The site on cytidine deaminase considered here is made largely of loops, where aromatic rings lie among small residues, acidic side chains and exposed backbone. A binder has to cover the greasy parts while giving the polar groups something in return for the water they lose.

Target sequence: MEKLTEKEEKELTAAAAKVREKAHAPYSEFQVGAALLCKSGKVFTGCNVENASYGLCICAERGAVMAAVAAGERQFKGIVVITDAQPAASPCGACRQFLVEFNPEMQVVSTNLQGERRSWSAAELLPGYFSFGENDDTEPDDETDPGDKRWGV

Starting minibinder, 83 residues: GRRLVRTLVLLQPPDRLEPLMLGKVEVPEDASPEEIKRAAAEKHGVRLSPDARVGPAPADSHFQRAAAESFAHRGFRVVVIEQ

Backbone model:
Amino acid sequence: MEKLTEKEEKELTAAAAKVREKAHAPYSEFQVGAALLCKSGKVFTGCNVENASYGLCICAERGAVMAAVAAGERQFKGIVVITDAQPAASPCGACRQFLVEFNPEMQVVSTNLQGERRSWSAAELLPGYFSFGENDDTEPDDETDPGDKRWGV
Amino acid sequence: GRRLVRTLVLLQPPDRLEPLMLGKVEVPEDASPEEIKRAAAEKHGVRLSPDARVGPAPADSHFQRAAAESFAHRGFRVVVIEQ
Repeated sequence: MEKLTEKEEKELTAAAAKVREKAHAPYSEFQVGAALLCKSGKVFTGCNVENASYGLCICAERGAVMAAVAAGERQFKGIVVITDAQPAASPCGACRQFLVEFNPEMQVVSTNLQGERRSWSAAELLPGYFSFGENDDTEPDDETDPGDKRWGV
Repeated sequence: GRRLVRTLVLLQPPDRLEPLMLGKVEVPEDASPEEIKRAAAEKHGVRLSPDARVGPAPADSHFQRAAAESFAHRGFRVVVIEQ
């Protein structure tokens, strides 16, 4: 697992907290901020954007990823997500899939305004990925079995 | 005392195919449909038919499923009021 330095995490937390205040969350009143560190050293932020049609709501994490990709970045080191939830909320499944697409070893940090902290790699948040990578030559010997061999894809 | 939970209320009008987000209420975990309707009407200033039904959030599309899962991971229960 890649690990943010203490300085990097502190800077990302501050950036995530700042962008969280810009969230468009009039319906839930639940504001989320995210700050994504690329291996280049660049930081991209996102906040959640709700819509009257609830299926069109976009999470902060996905917004940060989209901003980074639009700037030409594909190599992610870690992301900090901040909310006011107690306990600190974990990313949803859609966001977990978004992150693992780019780097299953990137660090994911969830925190809240009270300073509570939880951390995983993107792969740890999506356990099926650990078991069966589609492009991994370490796939189980029973690959001919159609059962549970395809997790996370 | 009854434990309050954050509940995101959707409103399904009779003339629309998809529900609209009304907003958050805090109601008991075991709140009746009438308690949910009353809380929604009082907080968000809407008038609800006495016959309006309360049900689970629709998950008819992958977008709706993703949204429902996202709010659940954030600690919300999501319900729909059908008029």

Every structure and binding outcome below is a computed prediction, and nothing has been measured. Each trial mutates the incumbent, the best design so far. Residues belong to the binder unless marked as the target's.

## Trial 1

Two loop residues change, Glu18 to Leu and Phe76 to His. Glu18 hydrogen-bonds to target Ser53, and Phe76 rests against target Ser28 and Phe30. Predicted binding is worse than the incumbent's.

Leu18 only grazes Ser53. His76 stays against Ser28 and hydrogen-bonds to its backbone, but leaves Phe30. Either the lost Ser53 bond or the lost ring contact could be responsible.

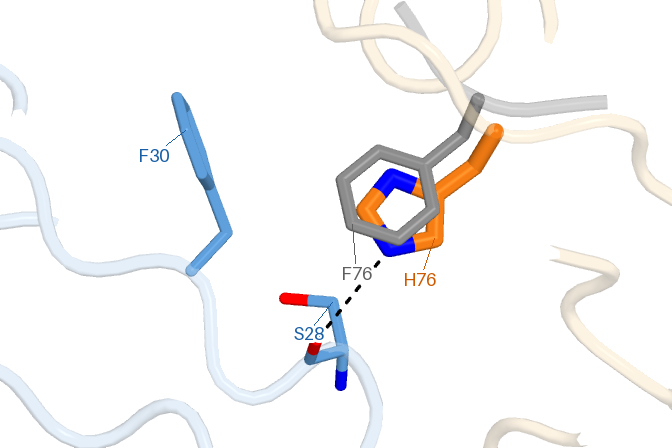
Phe76 to His beside target Ser28 and Phe30, with the old side chain gray, the new one orange and target residues blue. These views use one predicted model apiece and draw its polar contacts as dashes; some don't hold up in repeat predictions, and the text doesn't count them.

## Trial 2

The mutations are Leu10 to Gln in the first strand and Lys24 to Met in the second. Leu10 touches target Tyr54. Lys24 pairs backbone to backbone with target Tyr27, lies against target Ser28 and Glu29, and forms a salt bridge with the latter. Modelled binding deteriorates.

Gln10 still meets Tyr54, though with a more polar side chain. Met24 keeps Tyr27 and Ser28 but loses Glu29, and Met21 slips off target Cys57. The missing salt bridge is one plausible cost.

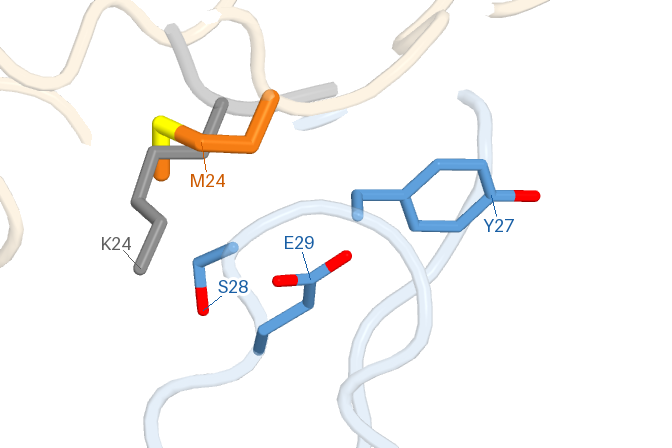
Lys24 to Met, with target Tyr27, Ser28 and Glu29.

## Trial 3

The second strand takes Leu20 to Tyr and Lys24 to Trp. Leu20 sits against target Ala52, while Lys24 contacts target Tyr27, Ser28 and Glu29. Benchmarked against the incumbent, this variant ranks higher for predicted binding, and both mutations are carried forward.

Tyr20 stays on Ala52. Trp24 keeps the same partners, replacing the Glu29 salt bridge with a hydrogen bond, and His73 gains a bond to the backbone of target Ser90. An indole offers both a broad face and an NH donor, which may suit this loop, but Tyr20 could share the credit.

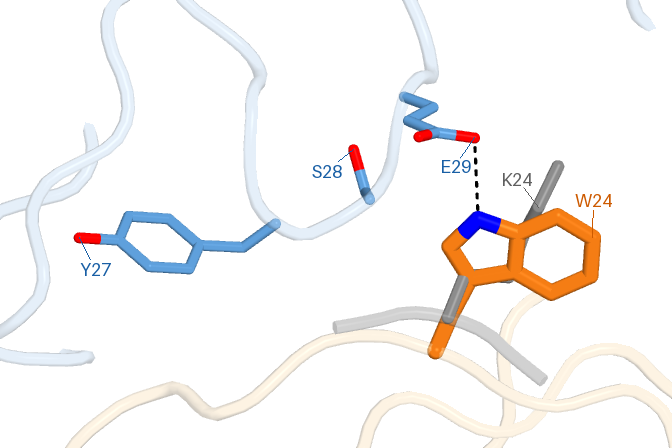
Lys24 to Trp, with target Tyr27, Ser28 and Glu29.

## Trial 4

Tyr20 to Phe removes the hydroxyl from the strand residue covering target Ala52. Affinity is expected to stay put, so the incumbent keeps Tyr20.

Phe20 covers Ala52 too, suggesting that the hydroxyl contributes little.

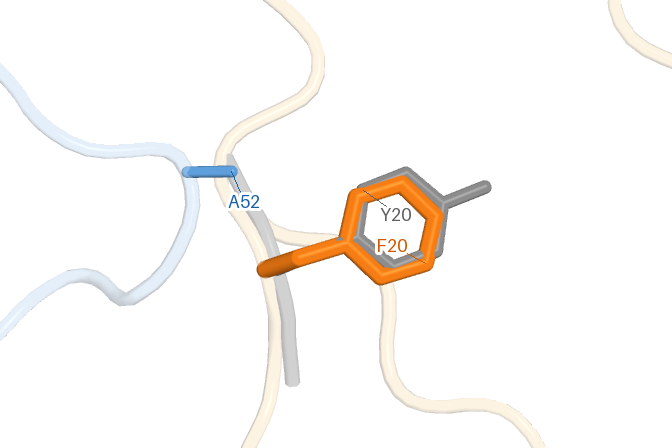
Tyr20 to Phe, with target Ala52.

## Trial 5

Arg74 to Lys in the second helix is paired with Phe76 to Leu in the following loop. Both old residues touch target Phe30, and Phe76 also meets target Ser28. Put simply, this binder is predicted to stick less tightly.

Lys74 holds on to Phe30, but Leu76 hardly reaches either partner. Phe71 leaves Ser28, while Arg6 gains a hydrogen bond to that residue's backbone. As in trial 1, a phenyl ring at 76 may be needed to cover Phe30, though neither trial isolates it.

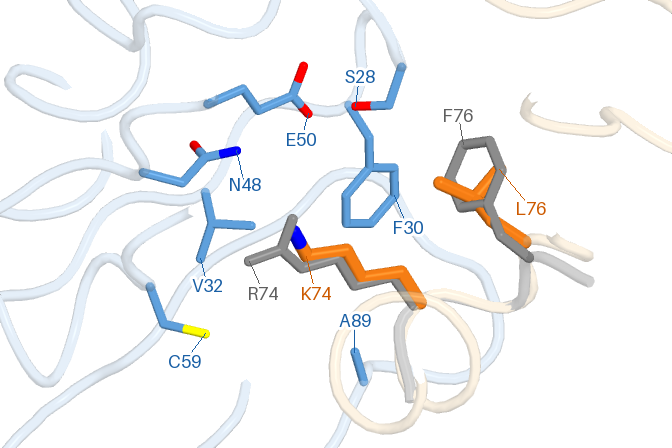
Arg74 to Lys and Phe76 to Leu, with nearby target residues including Ser28 and Phe30.

## Trial 6

Asp60 to Glu lengthens a loop residue that has no lasting contact with the target. The computed binding verdict is neutral, and Asp60 stays.

Glu60 finds no partner either, which probably explains the indifference.

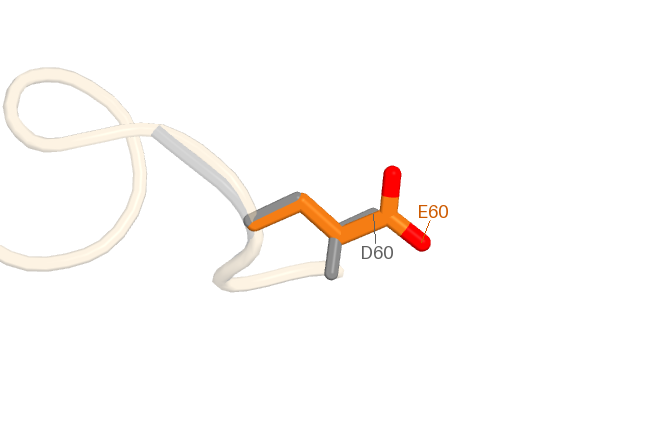
Asp60 to Glu, with no target residue close enough to draw.

## Trial 7

Phe71 to Leu alters a second-helix residue nestled among target Ser28, Glu50, Tyr54 and Cys57. Predicted binding is far worse than the incumbent's.

Leu71 merely brushes Ser28 and Tyr54, and Met21 loses its packing against target Ala52. Hydrophobicity alone seems insufficient here, as a shorter, branched side chain cannot span the same space as the ring.

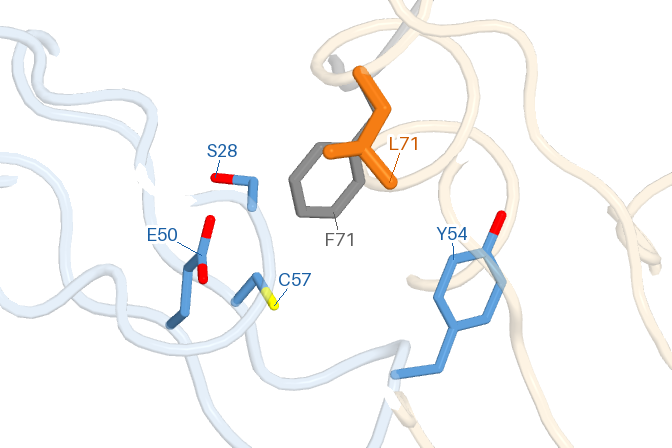
Phe71 to Leu, with target Ser28, Glu50, Tyr54 and Cys57.

## Trial 8

This trial combines Arg6 to Lys in the first strand with Ala67 to Gly in the second helix. Arg6 skims target Phe30, and Ala67 presses against target Tyr54. Binding deteriorates in the prediction.

Lys6 has no steady partner, and Gly67 is scarcely in touch with target Tyr54 and Gly55. Leu8 leaves target Ser28, and His73 loses its bond to the target's Ser90 backbone. Glycine removes a packing methyl and tends to loosen helices, but Lys6 may also contribute.

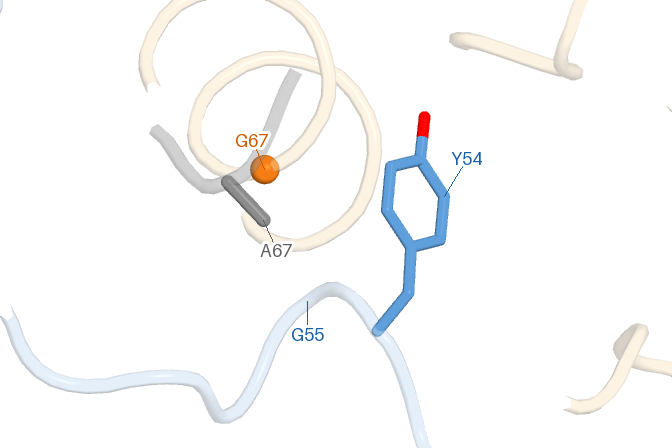
Ala67 to Gly, with target Tyr54 and Gly55.

## Trial 9

The mutation is Glu69 to Trp, in the second helix. Glu69 lies against target Cys92 and hydrogen-bonds to the backbone of target Gly93. Against the incumbent, the variant ranks lower for computed binding.

Trp69 leans on Gly93 without bonding to it, and His73 loses its hydrogen bonding to target Ser90. The likely difficulty is that an indole cannot accept a hydrogen bond from a backbone NH as a carboxylate can.

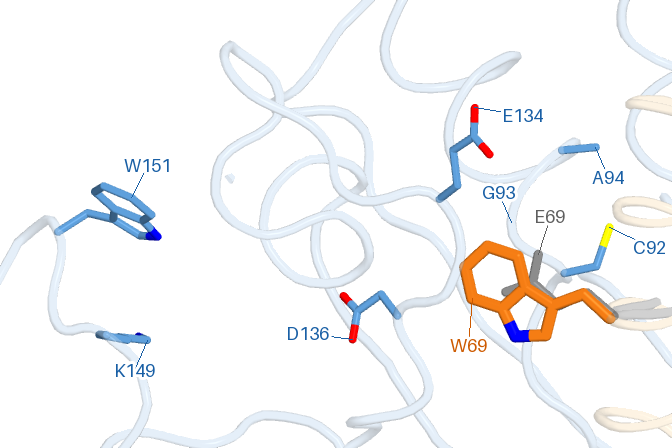
Glu69 to Trp, with nearby target residues including Cys92, Gly93 and Ala94.

## Trial 10

Ser70 to Met enlarges a second-helix residue that touches target Cys92. Predicted affinity is essentially unchanged, and the incumbent keeps Ser70.

Met70 reaches target Cys59 as well as Cys92. There appears to be room for it, but the added contact brings no evident benefit.

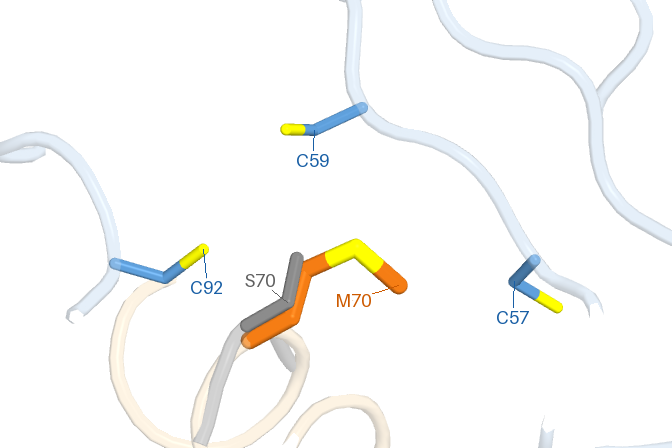
Ser70 to Met, with target Cys57, Cys59 and Cys92.

## Trial 11

Trp24 to Arg comes with Ala67 to Met. Trp24 spans target Tyr27, Ser28 and Glu29 from its strand, and helical Ala67 meets target Tyr54. The binder is expected to grip less tightly.

Arg24 keeps Tyr27 and Ser28, adding a bond to the Ser28 backbone, but leaves Glu29, which forms a salt bridge with Lys43 instead. Met67 extends to target Gly55 and Cys57, while Phe71 loses target Glu50 and Cys57 and His73 loses the target's Ser90 backbone. Methionine may crowd Phe71 out, although losing the indole could matter as much.

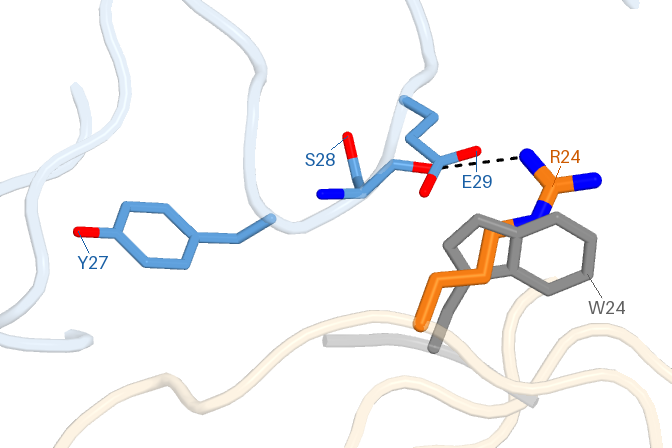
Trp24 to Arg, with target Tyr27, Ser28 and Glu29.

## Trial 12

Phe71 to Ala trims off the ring that contacts target Ser28, Glu50, Tyr54 and Cys57. The modelled verdict is strongly unfavorable.

Ala71 makes no steady contact. Met21 shifts its packing from target Ala52 to Glu50, Trp24 loses its hydrogen bond to target Glu29, and His73 loses its bond to the target's Ser90 backbone. Such widespread effects suggest that the ring helps seat the whole interface.

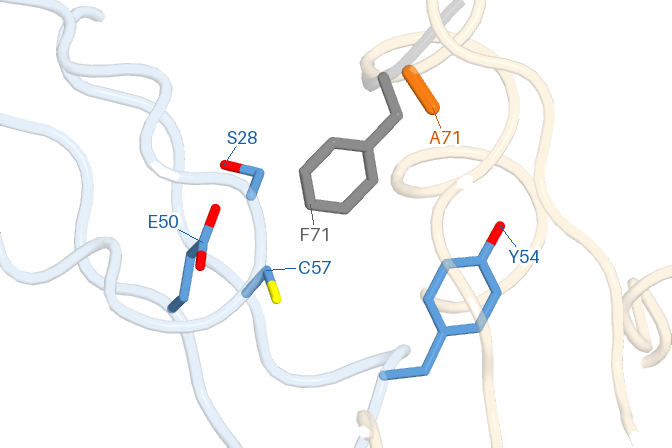
Phe71 to Ala, with target Ser28, Glu50, Tyr54 and Cys57.

## Trial 13

Glu69 to Asp shortens the helical residue that touches target Cys92 and bonds to the backbone of target Gly93. Predicted binding is better than the incumbent's, and Asp69 is carried forward.

Asp69 keeps the Gly93 bond but leaves Cys92, and His73 now packs against target Ser90 instead of hydrogen-bonding to it. Trp69 also gave up the Cys92 contact and the Ser90 bonding, so the Gly93 bond probably separates the two variants. The contacts do not explain why Asp beats Glu, though a shorter side chain may cost less to hold still.

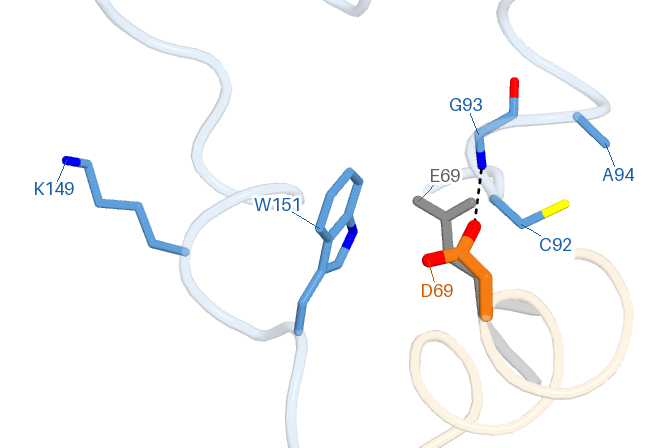
Glu69 to Asp, with nearby target residues including Cys92, Gly93 and Ala94.

## Trial 14

The mutations are Trp24 to Gly and Ala67 to Asn. Trp24 engages target Tyr27, Ser28 and Glu29, and Ala67 faces target Tyr54. Computed binding deteriorates sharply.

Gly24 retains only the backbone pairing with Tyr27. Asn67 touches target Tyr54 and Cys57 and bonds to the backbone of target Tyr54 and Gly55, and Arg6 settles on target Phe30. However, Tyr20 leaves target Ala52, Ala57 leaves target Tyr54, and Phe71 leaves target Glu50. The new polar contacts apparently cannot repay the lost packing, and either mutation could be the main cause.

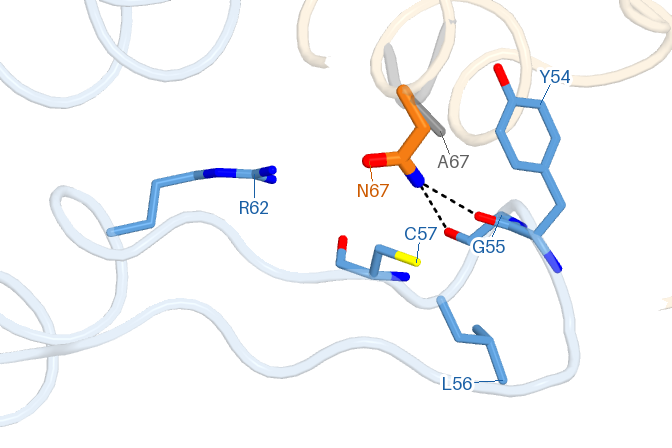
Ala67 to Asn, with nearby target residues including Tyr54, Gly55 and Cys57.

## Trial 15

Phe71 to His puts a smaller, polar ring at the helical position that now contacts target Glu50 and Cys57. The variant ranks far below the incumbent for predicted binding.

His71 has no stable partner, and the binder shifts on the target. Pro19 gains a backbone hydrogen bond with target Tyr54, but Ala57 and Gln64 come off that residue and Tyr20 leaves target Ala52. Taken with Leu and Ala, this suggests that the position needs both the size and the nonpolar face of phenylalanine.

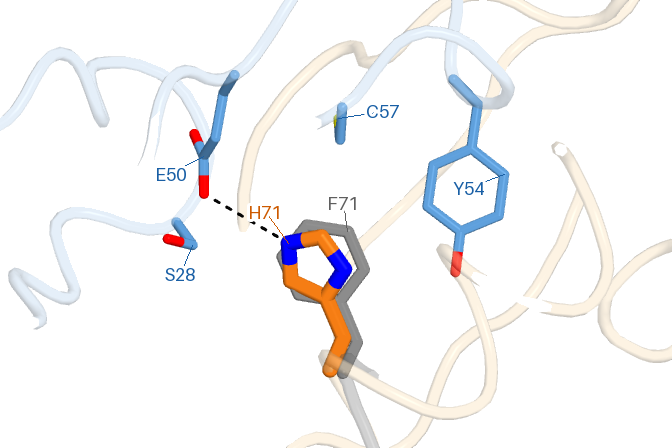
Phe71 to His, with target Ser28, Glu50, Tyr54 and Cys57.

## Trial 16

Met21 to Gly strips a second-strand side chain that lies among target Tyr27, Ala52, Tyr54 and Cys57. Its backbone also hydrogen-bonds to that of Ala52. Affinity is predicted to decrease.

Gly21 preserves only the backbone bond, and Gln64 gains a backbone hydrogen bond to target Tyr54. The lost nonpolar packing probably accounts for the drop, perhaps helped by a floppier strand.

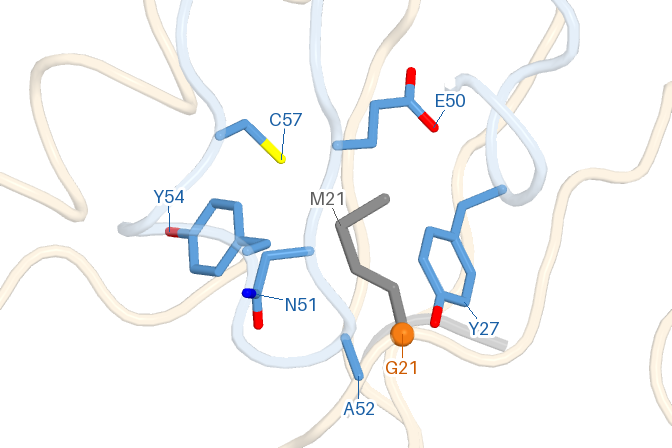
Met21 to Gly, with nearby target residues including Tyr27, Ala52, Tyr54 and Cys57.

## Trial 17

Ala67 to His is combined with Gly75 to Ser. Ala67 abuts target Tyr54, while Gly75, in the loop after the second helix, has no regular target contact. This binder is predicted to stick much less tightly.

The prediction yields no reliable bound arrangement, so new contacts cannot be read. Histidine may be too bulky beside Tyr54, or serine may disturb a turn that relies on glycine.

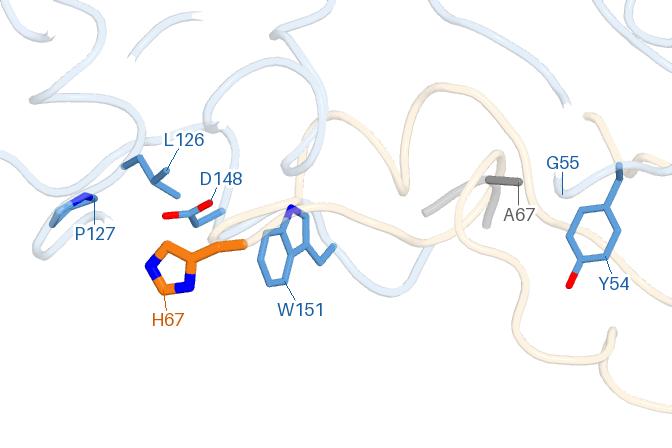
Ala67 to His, with the variant overlaid on the earlier design's pose, near target Tyr54 and Gly55.

## The resulting design

The best design overall comes from trial 13 and carries Leu20 to Tyr, Lys24 to Trp and Glu69 to Asp. It is predicted to bind far better than the starting design, with a confidently modelled interface.

Final sequence: GRRLVRTLVLLQPPDRLEPYMLGWVEVPEDASPEEIKRAAAEKHGVRLSPDARVGPAPADSHFQRAAADSFAHRGFRVVVIEQ

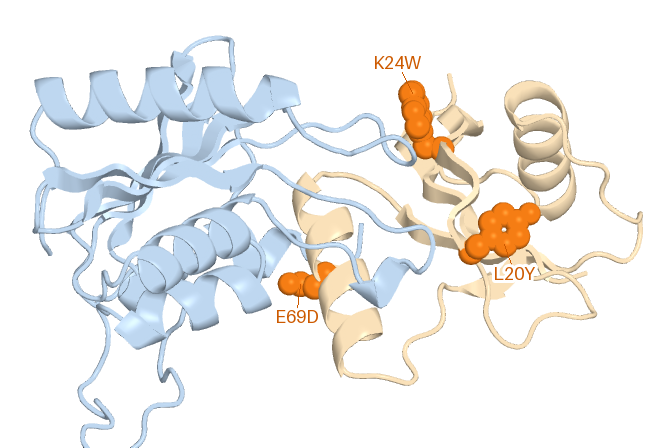
The whole final complex, with the target pale blue, the binder pale orange and the side chains that differ from the start as orange spheres.

## What this target wants

The predictions favor a nonpolar center built on Phe71, against target Glu50 and Cys57, and Met21, among target Tyr27, Ala52, Tyr54 and Cys57. Phe71 is the clearest requirement, since smaller or more polar replacements all cost heavily, and position 21 benefits from a side chain that fills its space. At the edge, position 69 does best with a short carboxylate that bonds to the backbone of target Gly93, and worse with a bulky indole.

Paired mutations give weaker support for Trp24, which adds packing and a hydrogen bond to target Glu29 on top of its backbone pairing with target Tyr27. The same caution applies to Phe76 against target Phe30 and to a small Ala67 against target Tyr54. Position 20 accepts Tyr or Phe, and the swaps tried at 60 and 70 make little difference.

The modelled outcomes argue against putting glycine at packing positions, enlarging residue 67, or accepting new hydrogen bonds at the price of the packing around Phe71.